Engineer: The target is a DUF1905 domain-containing protein from Actinomycetes, possibly one domain of a longer chain. Target sequence: MYSFTARVWEHEGAGAWHFLSVPEAVADEIEEKYGHRTTGFGAVKVRVRIGGSRWSTSLFPDKGRGTYVLPVKKAVRTAEGLADGSTAAVELEVAM
The binder is a 112-residue nanobody. Starting design: EVQLVESGGGLVQAGGSLRLSCVASGITGGLEFMAWYRQPPGNERDWVATIIDGFTFYADSVKGRFTVSRDNAKNTLYLQMNSLEPEDTATYYCWDELREIWGQGTLVTVSS

In silico complex, binder last:
């Protein structure tokens, strides 16, 4: 179980998806502990909570940012009032 | 009703290339969050690549060799696979994250 705050950011484009970046220290810990669980590491499956919303998704590696990014679907953004620049308190658990 | 149908699988020699297609039917609203997974014989289904809007992500094992893309006009997701290796042998599945549906799979066999 990991807890952190992160800023939600909008991916540039029409119909814009939103993401948040996992803080570098948390991303490093996740990669160290879970990054070797399979051959060919990639996406890390997670269960996520922000406010009253709980859902499952994956963390995706983002070499340009040196961390993982977490996609925040529209239903969650609407329920929790999140927009570009919002700060979210995130709880996340790595799922197998 | 929404359905995903993969095609383009087959037998290919190591070092070769193959292009997979995933055609979505019954779609309203486009293919916003799509992925490819693969299941090697006797193993679990592994993540390969994801495209979310204009963002793409790849498993380390395929990065630089595989490219995910889509053609919104045709409601089709693609996976271009280059420099294929025997370890790429698997049934490849298309996944629509938002609609939570799988395609039926297409078999790719890479011979040495």
């Amino acid at each position: 179980m990991y807890s952190f705050t992160a800023r939600v950011w909008e991916h540039e484009g029409a119909g814009a998806w939103h993401f948040l970046s996992v803080p570098e220290a948390v991303a490093d810990e996740i990669e160290e502990k879970y990054g070797h669980r399979t051959t060919g590491f990639g996406a890390v499956k997670v269960r996520v909570r922000i406010g009253g919303s709980r859902w499952s998704t994956s963390l995706f590696p983002d070499k340009g940012r040196g961390t993982y990014v977490l996609p925040v679907k529209k239903a969650v953004r609407t329920a929790e009032g999140l927009a570009d620049g919002s700060t979210a308190a995130v709880e996340l658990e790595v799922a197998m | 009703e929404v359905q995903l149908v993969e095609s383009g699988g087959g037998l290919v020699q190591a070092g070769g290339s193959l292009r997979l297609s995933c055609v979505a039917s019954g779609i309203t609203g486009g293919l916003e969050f799509m992925a490819w997974y693969r299941q090697p014989p006797g193993n679990e289904r592994d993540w390969v690549a994801t495209i979310i809007d204009g963002f793409t992500f790849y498993a380390d094992s395929v990065k630089g060799r595989f490219t995910v893309s889509r053609d919104n006009a045709k409601n089709t997701l693609y996976l271009q696979m280059n420099s294929l290796e025997p370890e790429d042998t698997a049934t490849y599945y298309c996944w629509d994250e938002l609609r939570e549906i799988w395609g039926q799979g297409t078999l790719v066999t890479v011979s040495s």
Residues are numbered sequentially along each chain, not by an antibody scheme. What does the target's site look like?

Analyst: It mixes greasy and charged surface. Target strands supply Phe19, Phe60, Val69 and Pro71, along with Lys45 and the stretch from Trp55 to Ser58. Target loops add His11, Gly13, Ala14, Gly15, Trp17, Lys63 and Lys73. Every structure and every binding effect discussed here is computed; none has been measured.

Engineer: How does the starting nanobody sit on it?

Analyst: In the model, binder Phe33 (CDR1) and Ile52 (CDR2) both lie against target Trp17, Phe60 and Pro71, and Ile52 also reaches Phe19. Binder Phe57 covers Phe60 and Val69, Thr50 touches Phe60, Phe55 meets His11, and Leu98 (CDR3) rests on Trp17.

Engineer: The first step changes CDR3. How would you describe the impact of p.Glu100Tyr on binding?

Analyst: Positive, most likely. Glu100 has no steady target contact. Tyr100 hydrogen-bonds to the backbone of target Ser56 and lies against that residue, while binder Asp60 gains a salt bridge with target Lys63. Tyrosine probably helps by pairing a polar hydroxyl with a broad ring. Tyr100 joins the working design.

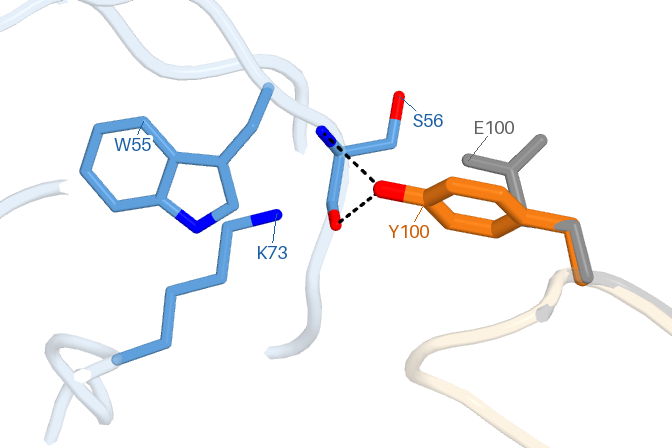
Close-up of p.Glu100Tyr, with target Trp55, Ser56 and Lys73 drawn. Each close-up shows one of several predicted models, with close polar atoms joined by dashes; the text follows the consensus of the predictions, so the two can differ.

Engineer: The next step pairs CDR1 with CDR2. Where does the p.Phe33Arg, p.Phe55Trp variant stand relative to the working design?

Analyst: Far behind it, by prediction. Phe33 had covered Trp17, Phe60 and Pro71, and Phe55 had touched His11; with both substitutions, the model no longer settles on a reliable bound arrangement. A charged arginine probably suits that greasy patch poorly, but the pair cannot be split into separate effects. Neither is kept.

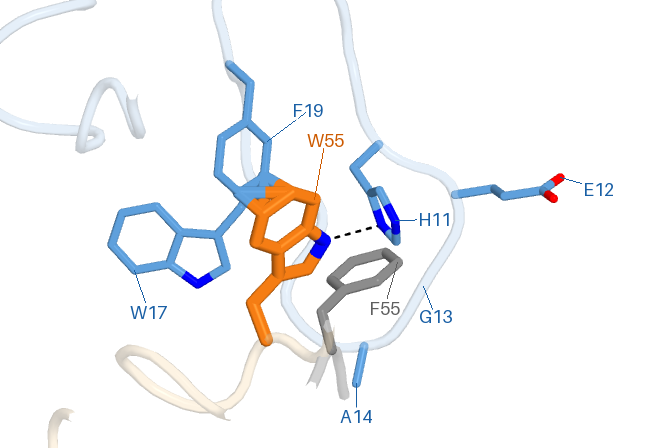
Close-up of p.Phe55Trp, with target His11, Glu12, Gly13, Ala14, Trp17 and Phe19 drawn.

Engineer: Arg33 returns with a different partner. Which direction does binding move with p.Phe33Arg plus p.Phe55Pro?

Analyst: Sharply downward, as predicted. Again no dependable bound arrangement emerges to replace Phe33's contacts with Trp17, Phe60 and Pro71, or Phe55's with His11. Charge in a greasy setting remains a plausible reason, though Pro55 could share the blame. The working design stays as it was.

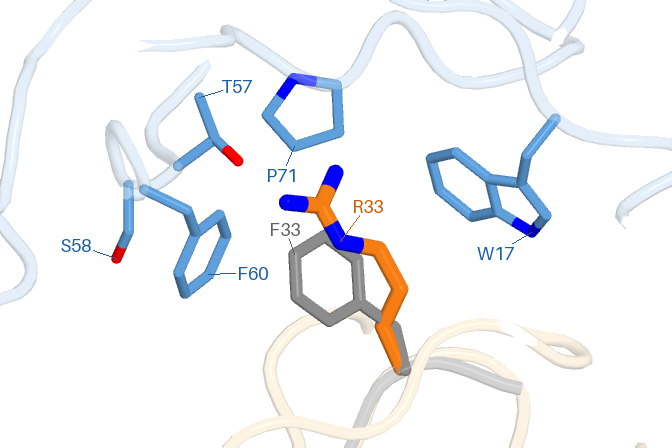
Close-up of p.Phe33Arg, with target Trp17, Thr57, Ser58, Phe60 and Pro71 drawn.

Engineer: This step touches CDR2 and the new CDR3 tyrosine. Should p.Phe57Tyr with p.Tyr100Leu be considered a gain-of-binding variant?

Analyst: No, it is predicted to lose binding, and heavily. Phe57 had covered Phe60 and Val69, while Tyr100 had held Ser56 by a hydrogen bond and by contact. Leu100 cannot make that side-chain hydrogen bond, which may contribute, but the model gives no trustworthy pose and Tyr57's share is unknown. Both are dropped.

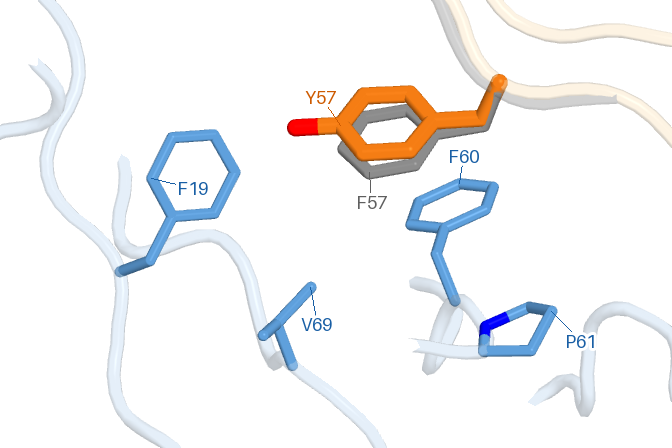
Close-up of p.Phe57Tyr, with target Phe19, Phe60, Pro61 and Val69 drawn.

Engineer: Back to CDR3, at a tryptophan. Does p.Trp95Glu sacrifice binding strength?

Analyst: No, predicted strength improves. Trp95 makes only marginal contact with target Lys45, whereas Glu95 forms a salt bridge with it. Opposite charges likely explain the gain, even though binder Tyr37 loses a hydrogen bond to the same lysine. Glu95 is carried forward beside Tyr100.

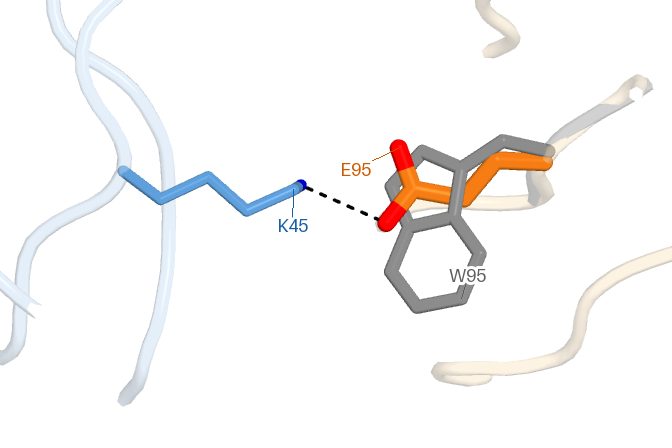
Close-up of p.Trp95Glu, with target Lys45 drawn.

Engineer: Now two CDR2 positions change together. Rate p.Ile52Arg plus p.Phe57Ile as positive, negative or null for affinity.

Analyst: Negative, most likely, and by a wide margin. Ile52 had been lying against Trp17, Phe19 and Pro71, and Phe57 against Phe19, Phe60 and Val69. The model finds no convincing replacement for that arrangement. Arginine's charge is a likely problem among these residues, though the contribution of Ile57 cannot be separated. Neither substitution stays.

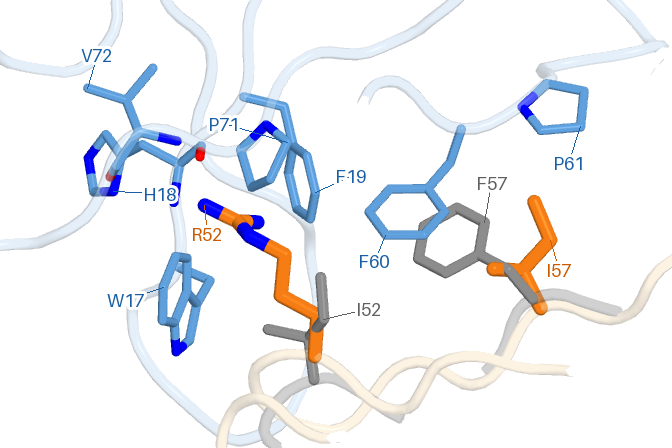
Close-up of p.Ile52Arg and p.Phe57Ile, with target Trp17, His18, Phe19, Phe60, Pro61, Pro71 and Val72 drawn.

Engineer: Position 52 comes up again, this time with 55. How would you describe the impact of p.Ile52Met with p.Phe55Tyr?

Analyst: Strongly negative, most likely. Before the step, Ile52 contacts Trp17, Phe19 and Pro71, while Phe55 contacts His11 and Phe19. Afterwards the predicted pose is unreliable. Methionine and tyrosine can both make greasy contacts, so loss of polarity or charge is no explanation, and the cause stays open. The working design is unchanged.

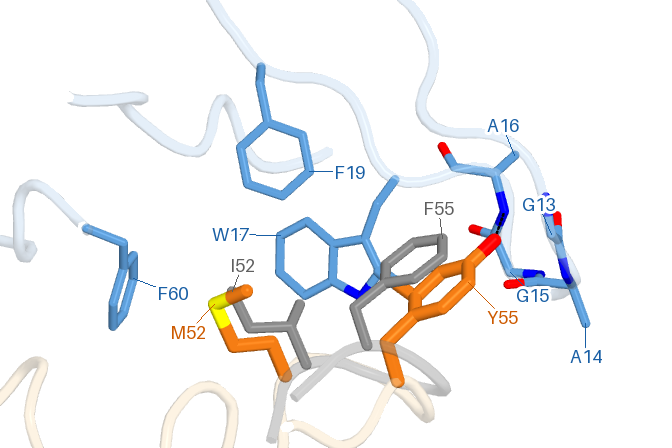
Close-up of p.Phe55Tyr and p.Ile52Met, with target Gly13, Ala14, Gly15, Ala16, Trp17, Phe19 and Phe60 drawn.

Engineer: Here position 52 changes alone. Where does the p.Ile52Val variant stand against the working design?

Analyst: Far behind, according to the predictions. Ile52 touches Trp17, Phe19 and Pro71; with Val52, the model loses confidence in how the partners meet. Valine is just as greasy but one carbon smaller, so it may fill the space less well. Ile52 remains.

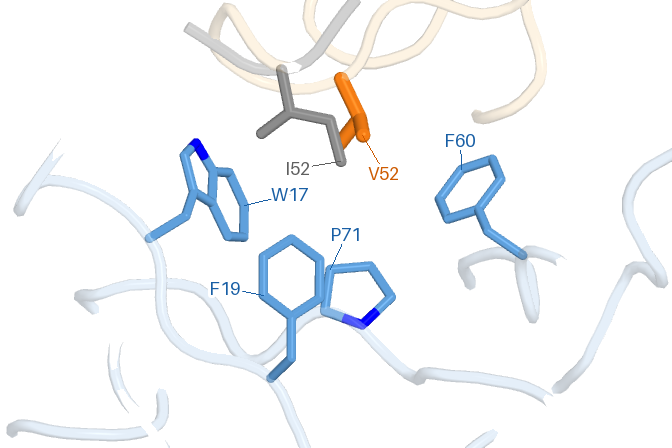
Close-up of p.Ile52Val, with target Trp17, Phe19, Phe60 and Pro71 drawn.

Engineer: A similar trim, now in CDR3. Which direction does binding move with p.Leu98Val?

Analyst: Steeply downward, in the model. Leu98 rests on Trp17 and Lys73; Val98 only grazes Trp17 and no longer meets Lys73. The shorter side chain probably gives up too much contact. Binder Asp53 gains a hydrogen bond to the backbone of target Ala16, which evidently does not compensate. Leu98 is retained.

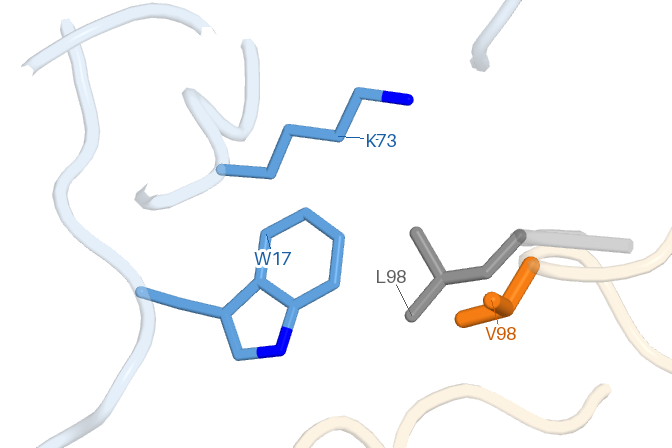
Close-up of p.Leu98Val, with target Trp17 and Lys73 drawn.

Engineer: Two neighbours at the tip of CDR2 change together. Should p.Gly54Ser with p.Phe55Val be considered a gain-of-binding variant?

Analyst: Yes, it is predicted to gain binding. Gly54 has no steady contact, while Ser54 hydrogen-bonds to the backbone of target Gly13. Phe55 touches His11 and Phe19; Val55 keeps His11 and takes up Ala14 instead. Binder Asp53 also contacts Ala14 and hydrogen-bonds to the backbone of Gly15. A smaller residue at 55 may allow this closer fit, but the pair shares the credit. Both are carried forward.

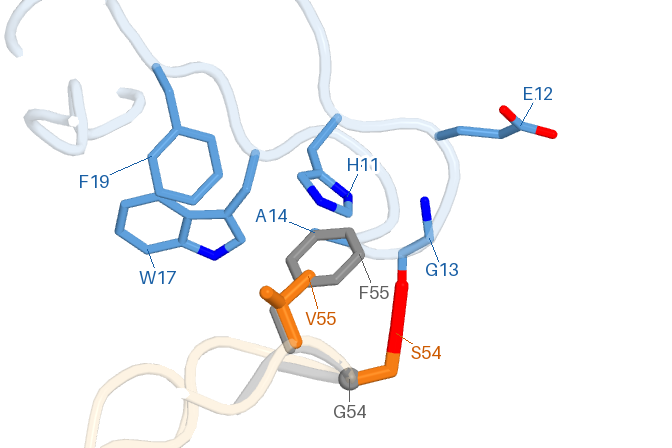
Close-up of p.Phe55Val and p.Gly54Ser, with target His11, Glu12, Gly13, Ala14, Trp17 and Phe19 drawn.

Engineer: At the start of CDR2, does p.Thr50Gly sacrifice binding strength?

Analyst: Yes, a great deal of predicted strength is sacrificed. Thr50 lies against Phe60, and Gly50, having no side chain, scarcely reaches it. Contacts elsewhere go too: binder Tyr37 with Lys45, and Leu98 with Lys73. Lost side-chain bulk is the likeliest reason. Thr50 stays.

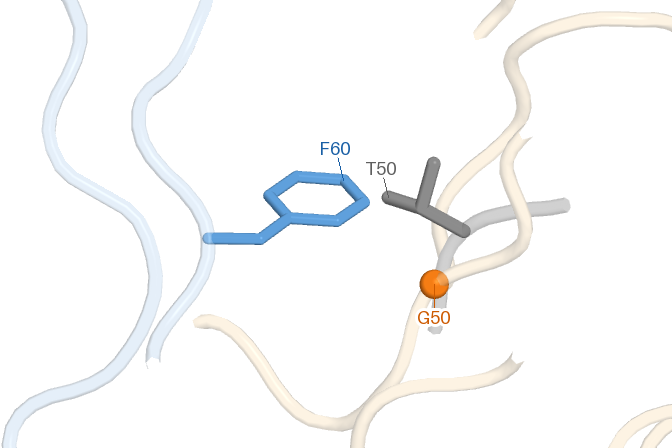
Close-up of p.Thr50Gly, with target Phe60 drawn.

Engineer: The recently added serine changes next. Rate p.Ser54Leu as positive, negative or null for affinity.

Analyst: Null, most likely. Ser54's hydrogen bond to the backbone of Gly13 disappears, and Leu54 lies against Ala14 instead, while Asp53 loses its own contact with Ala14. Greasy contact may roughly repay the lost polar one. With no predicted advantage, Leu54 is not adopted.

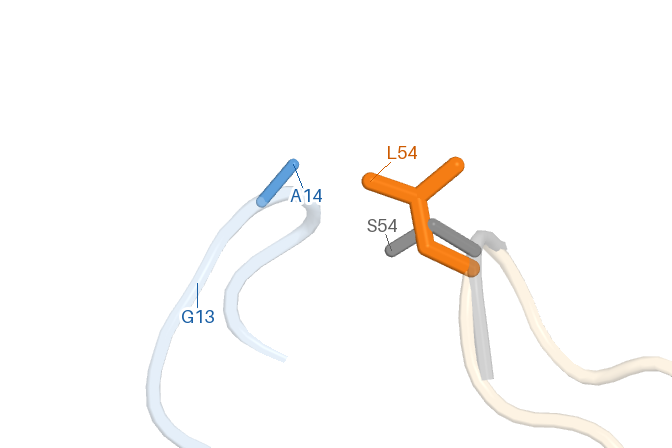
Close-up of p.Ser54Leu, with target Gly13 and Ala14 drawn.

Engineer: This step joins CDR2 to CDR3 and puts glutamate back at 100. How would you describe the impact of p.Val55Ile with p.Tyr100Glu?

Analyst: Negligible, most likely. Ile55 keeps His11 but exchanges Ala14 for Phe19, and Asp53 loses Ala14. Glu100 merely brushes Ser56, without Tyr100's hydrogen bond. Ile55 may offset that loss, or Tyr100 may matter less in this context; the pair cannot tell us which. The working design keeps Val55 and Tyr100.

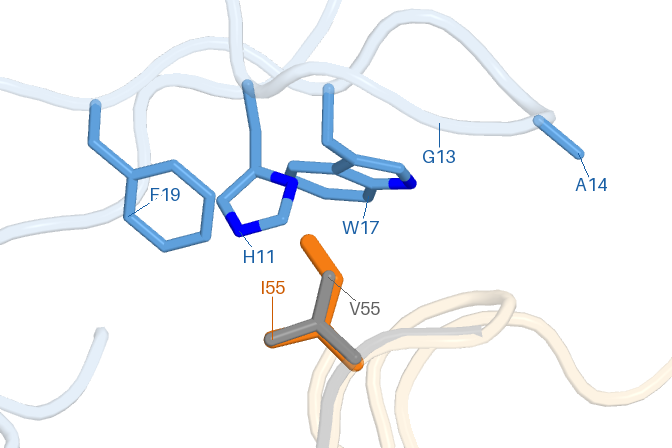
Close-up of p.Val55Ile, with target His11, Gly13, Ala14, Trp17 and Phe19 drawn.

Engineer: Two CDR2 positions again. Where does the p.Ile52Leu, p.Val55Pro variant stand relative to the working design?

Analyst: Far behind, by prediction. Leu52 keeps Trp17 and Phe19 but misses Pro71. Pro55 holds His11 and trades Ala14 for Phe19, and Tyr37 gains a hydrogen bond to Lys45. The lost Pro71 contact may matter, but these modest changes do not fully explain so large a drop, nor say which substitution causes it. Both are rejected.

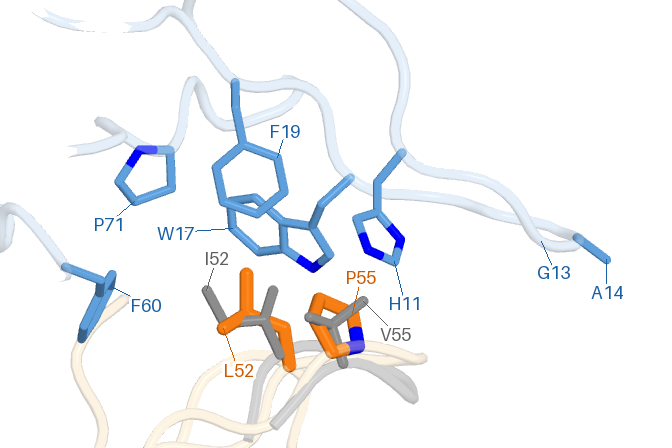
Close-up of p.Ile52Leu and p.Val55Pro, with target His11, Gly13, Ala14, Trp17, Phe19, Phe60 and Pro71 drawn.

Engineer: Position 33 now receives another aromatic residue, on its own. Which direction does binding move with p.Phe33Trp?

Analyst: Far downward, as modelled. Trp33 still touches Trp17, Phe60 and Pro71, just as Phe33 does. The losses lie elsewhere: Tyr37 with Lys45, Ile52 with Phe19, and Asp53's hydrogen bond to the backbone of Gly15. The larger ring system may disturb its surroundings. Phe33 stays.

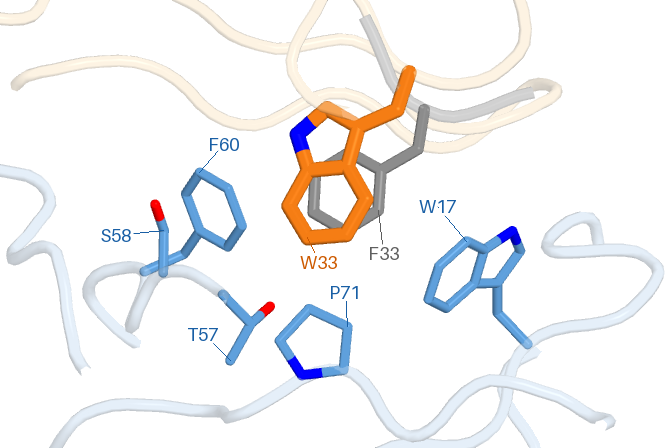
Close-up of p.Phe33Trp, with target Trp17, Thr57, Ser58, Phe60 and Pro71 drawn.

Engineer: The same exchange at position 57, then. Should p.Phe57Trp be considered a gain-of-binding variant?

Analyst: No, binding is predicted to be neutral. Phe57 covers Phe60 and Val69; Trp57 keeps Phe60 and swaps Val69 for Phe19. Another large aromatic side chain seems able to do the same job. Phe57 remains, since the change brings no predicted gain.

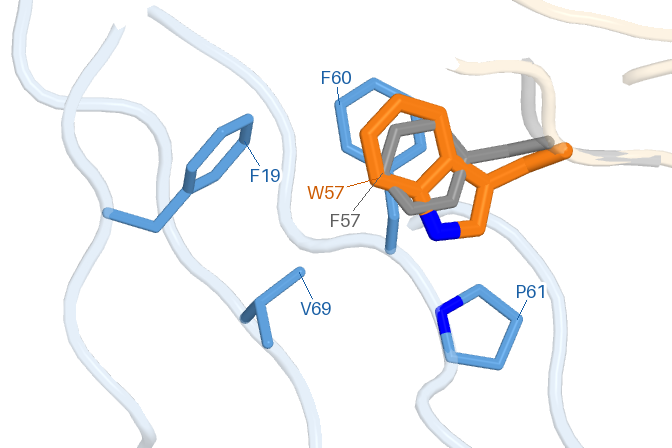
Close-up of p.Phe57Trp, with target Phe19, Phe60, Pro61 and Val69 drawn.

Engineer: And with the side chain removed there? Does p.Phe57Gly sacrifice binding strength?

Analyst: Yes, predicted strength falls greatly. Phe57's cover over Phe60 and Val69 cannot come from glycine, which has no side chain, and the model no longer produces a credible pose. Losing the aromatic bulk is the probable reason. Phe57 stays in the working design.

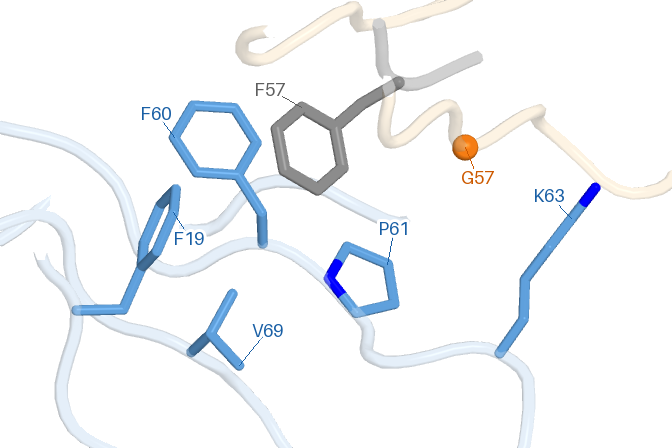
Close-up of p.Phe57Gly, with target Phe19, Phe60, Pro61, Lys63 and Val69 drawn.

Engineer: Glu100 reappears, now beside a charged residue at 55. Rate p.Val55Arg with p.Tyr100Glu as positive, negative or null for affinity.

Analyst: Negative, most likely, though less severely than the collapses above. Arg55 touches His11 and Phe19 but sits near target Arg65, a like charge. Glu100 again only brushes Ser56, Asp53 loses Ala14, and binder Lys63 comes up against target Lys63. The same Glu100 with Ile55 was level, so Arg55 looks the worse partner, plausibly through charge repulsion. Neither is kept.

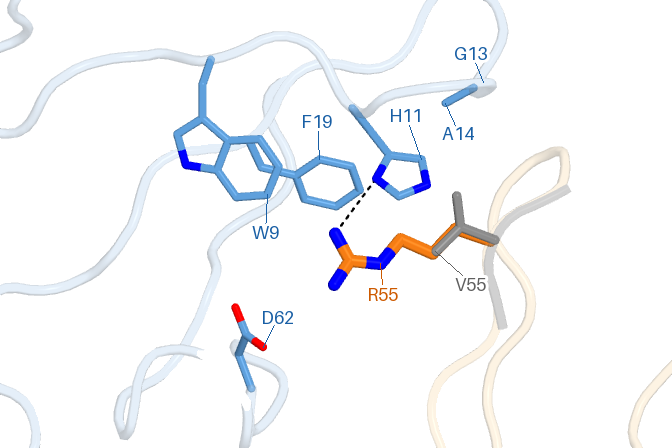
Close-up of p.Val55Arg, with target Trp9, His11, Gly13, Ala14, Phe19 and Asp62 drawn.

Engineer: Which design stands as the overall best?

Analyst: The one carrying p.Glu100Tyr, p.Trp95Glu, p.Gly54Ser and p.Phe55Val. It is predicted to bind far better than the start, through a confidently modelled interface. Final design: EVQLVESGGGLVQAGGSLRLSCVASGITGGLEFMAWYRQPPGNERDWVATIIDSVTFYADSVKGRFTVSRDNAKNTLYLQMNSLEPEDTATYYCEDELRYIWGQGTLVTVSS

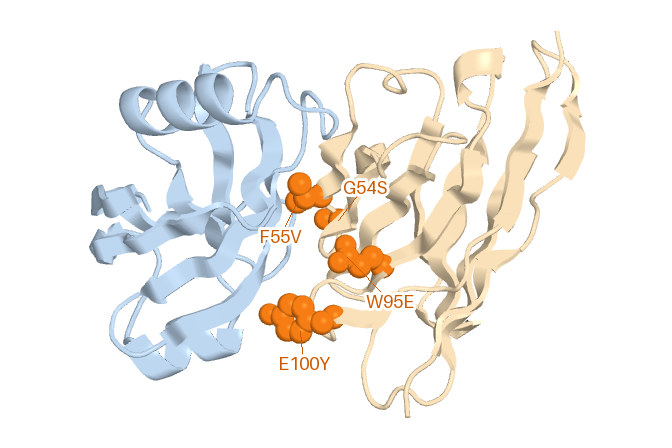
The whole final complex, target pale blue and binder pale orange, with the side chains that differ from the start as orange spheres.

Engineer: What does this target want from a binder?

Analyst: The predictions favor a closely fitted greasy core. Keep Phe33 and Ile52 against Trp17 and Pro71: Trp33 and Val52 each fail alone, while Arg33, and Arg, Met or Leu at 52, appear only in failing pairs. Keep Leu98 on Trp17 and Thr50 on Phe60, since trimming either is costly. Position 57 wants a large aromatic: Phe and Trp are level and Gly fails, while Tyr and Ile were tried only in failing pairs.

Engineer: And around that core?

Analyst: Use acids where the target shows lysines. Glu95 pairs with Lys45 and brings a predicted gain; Glu97 and Asp60 also form salt bridges, with Lys45 and Lys63, though neither was varied. At 55, small greasy residues such as Val or Ile look suitable, and Arg near Arg65 is best avoided; Trp, Tyr and Pro there remain unresolved. Position 54 tolerates Ser or Leu. At 100, Tyr beats Glu in the starting context, but Glu100 with Ile55 later comes out level, so that preference is real in the predictions yet conditional.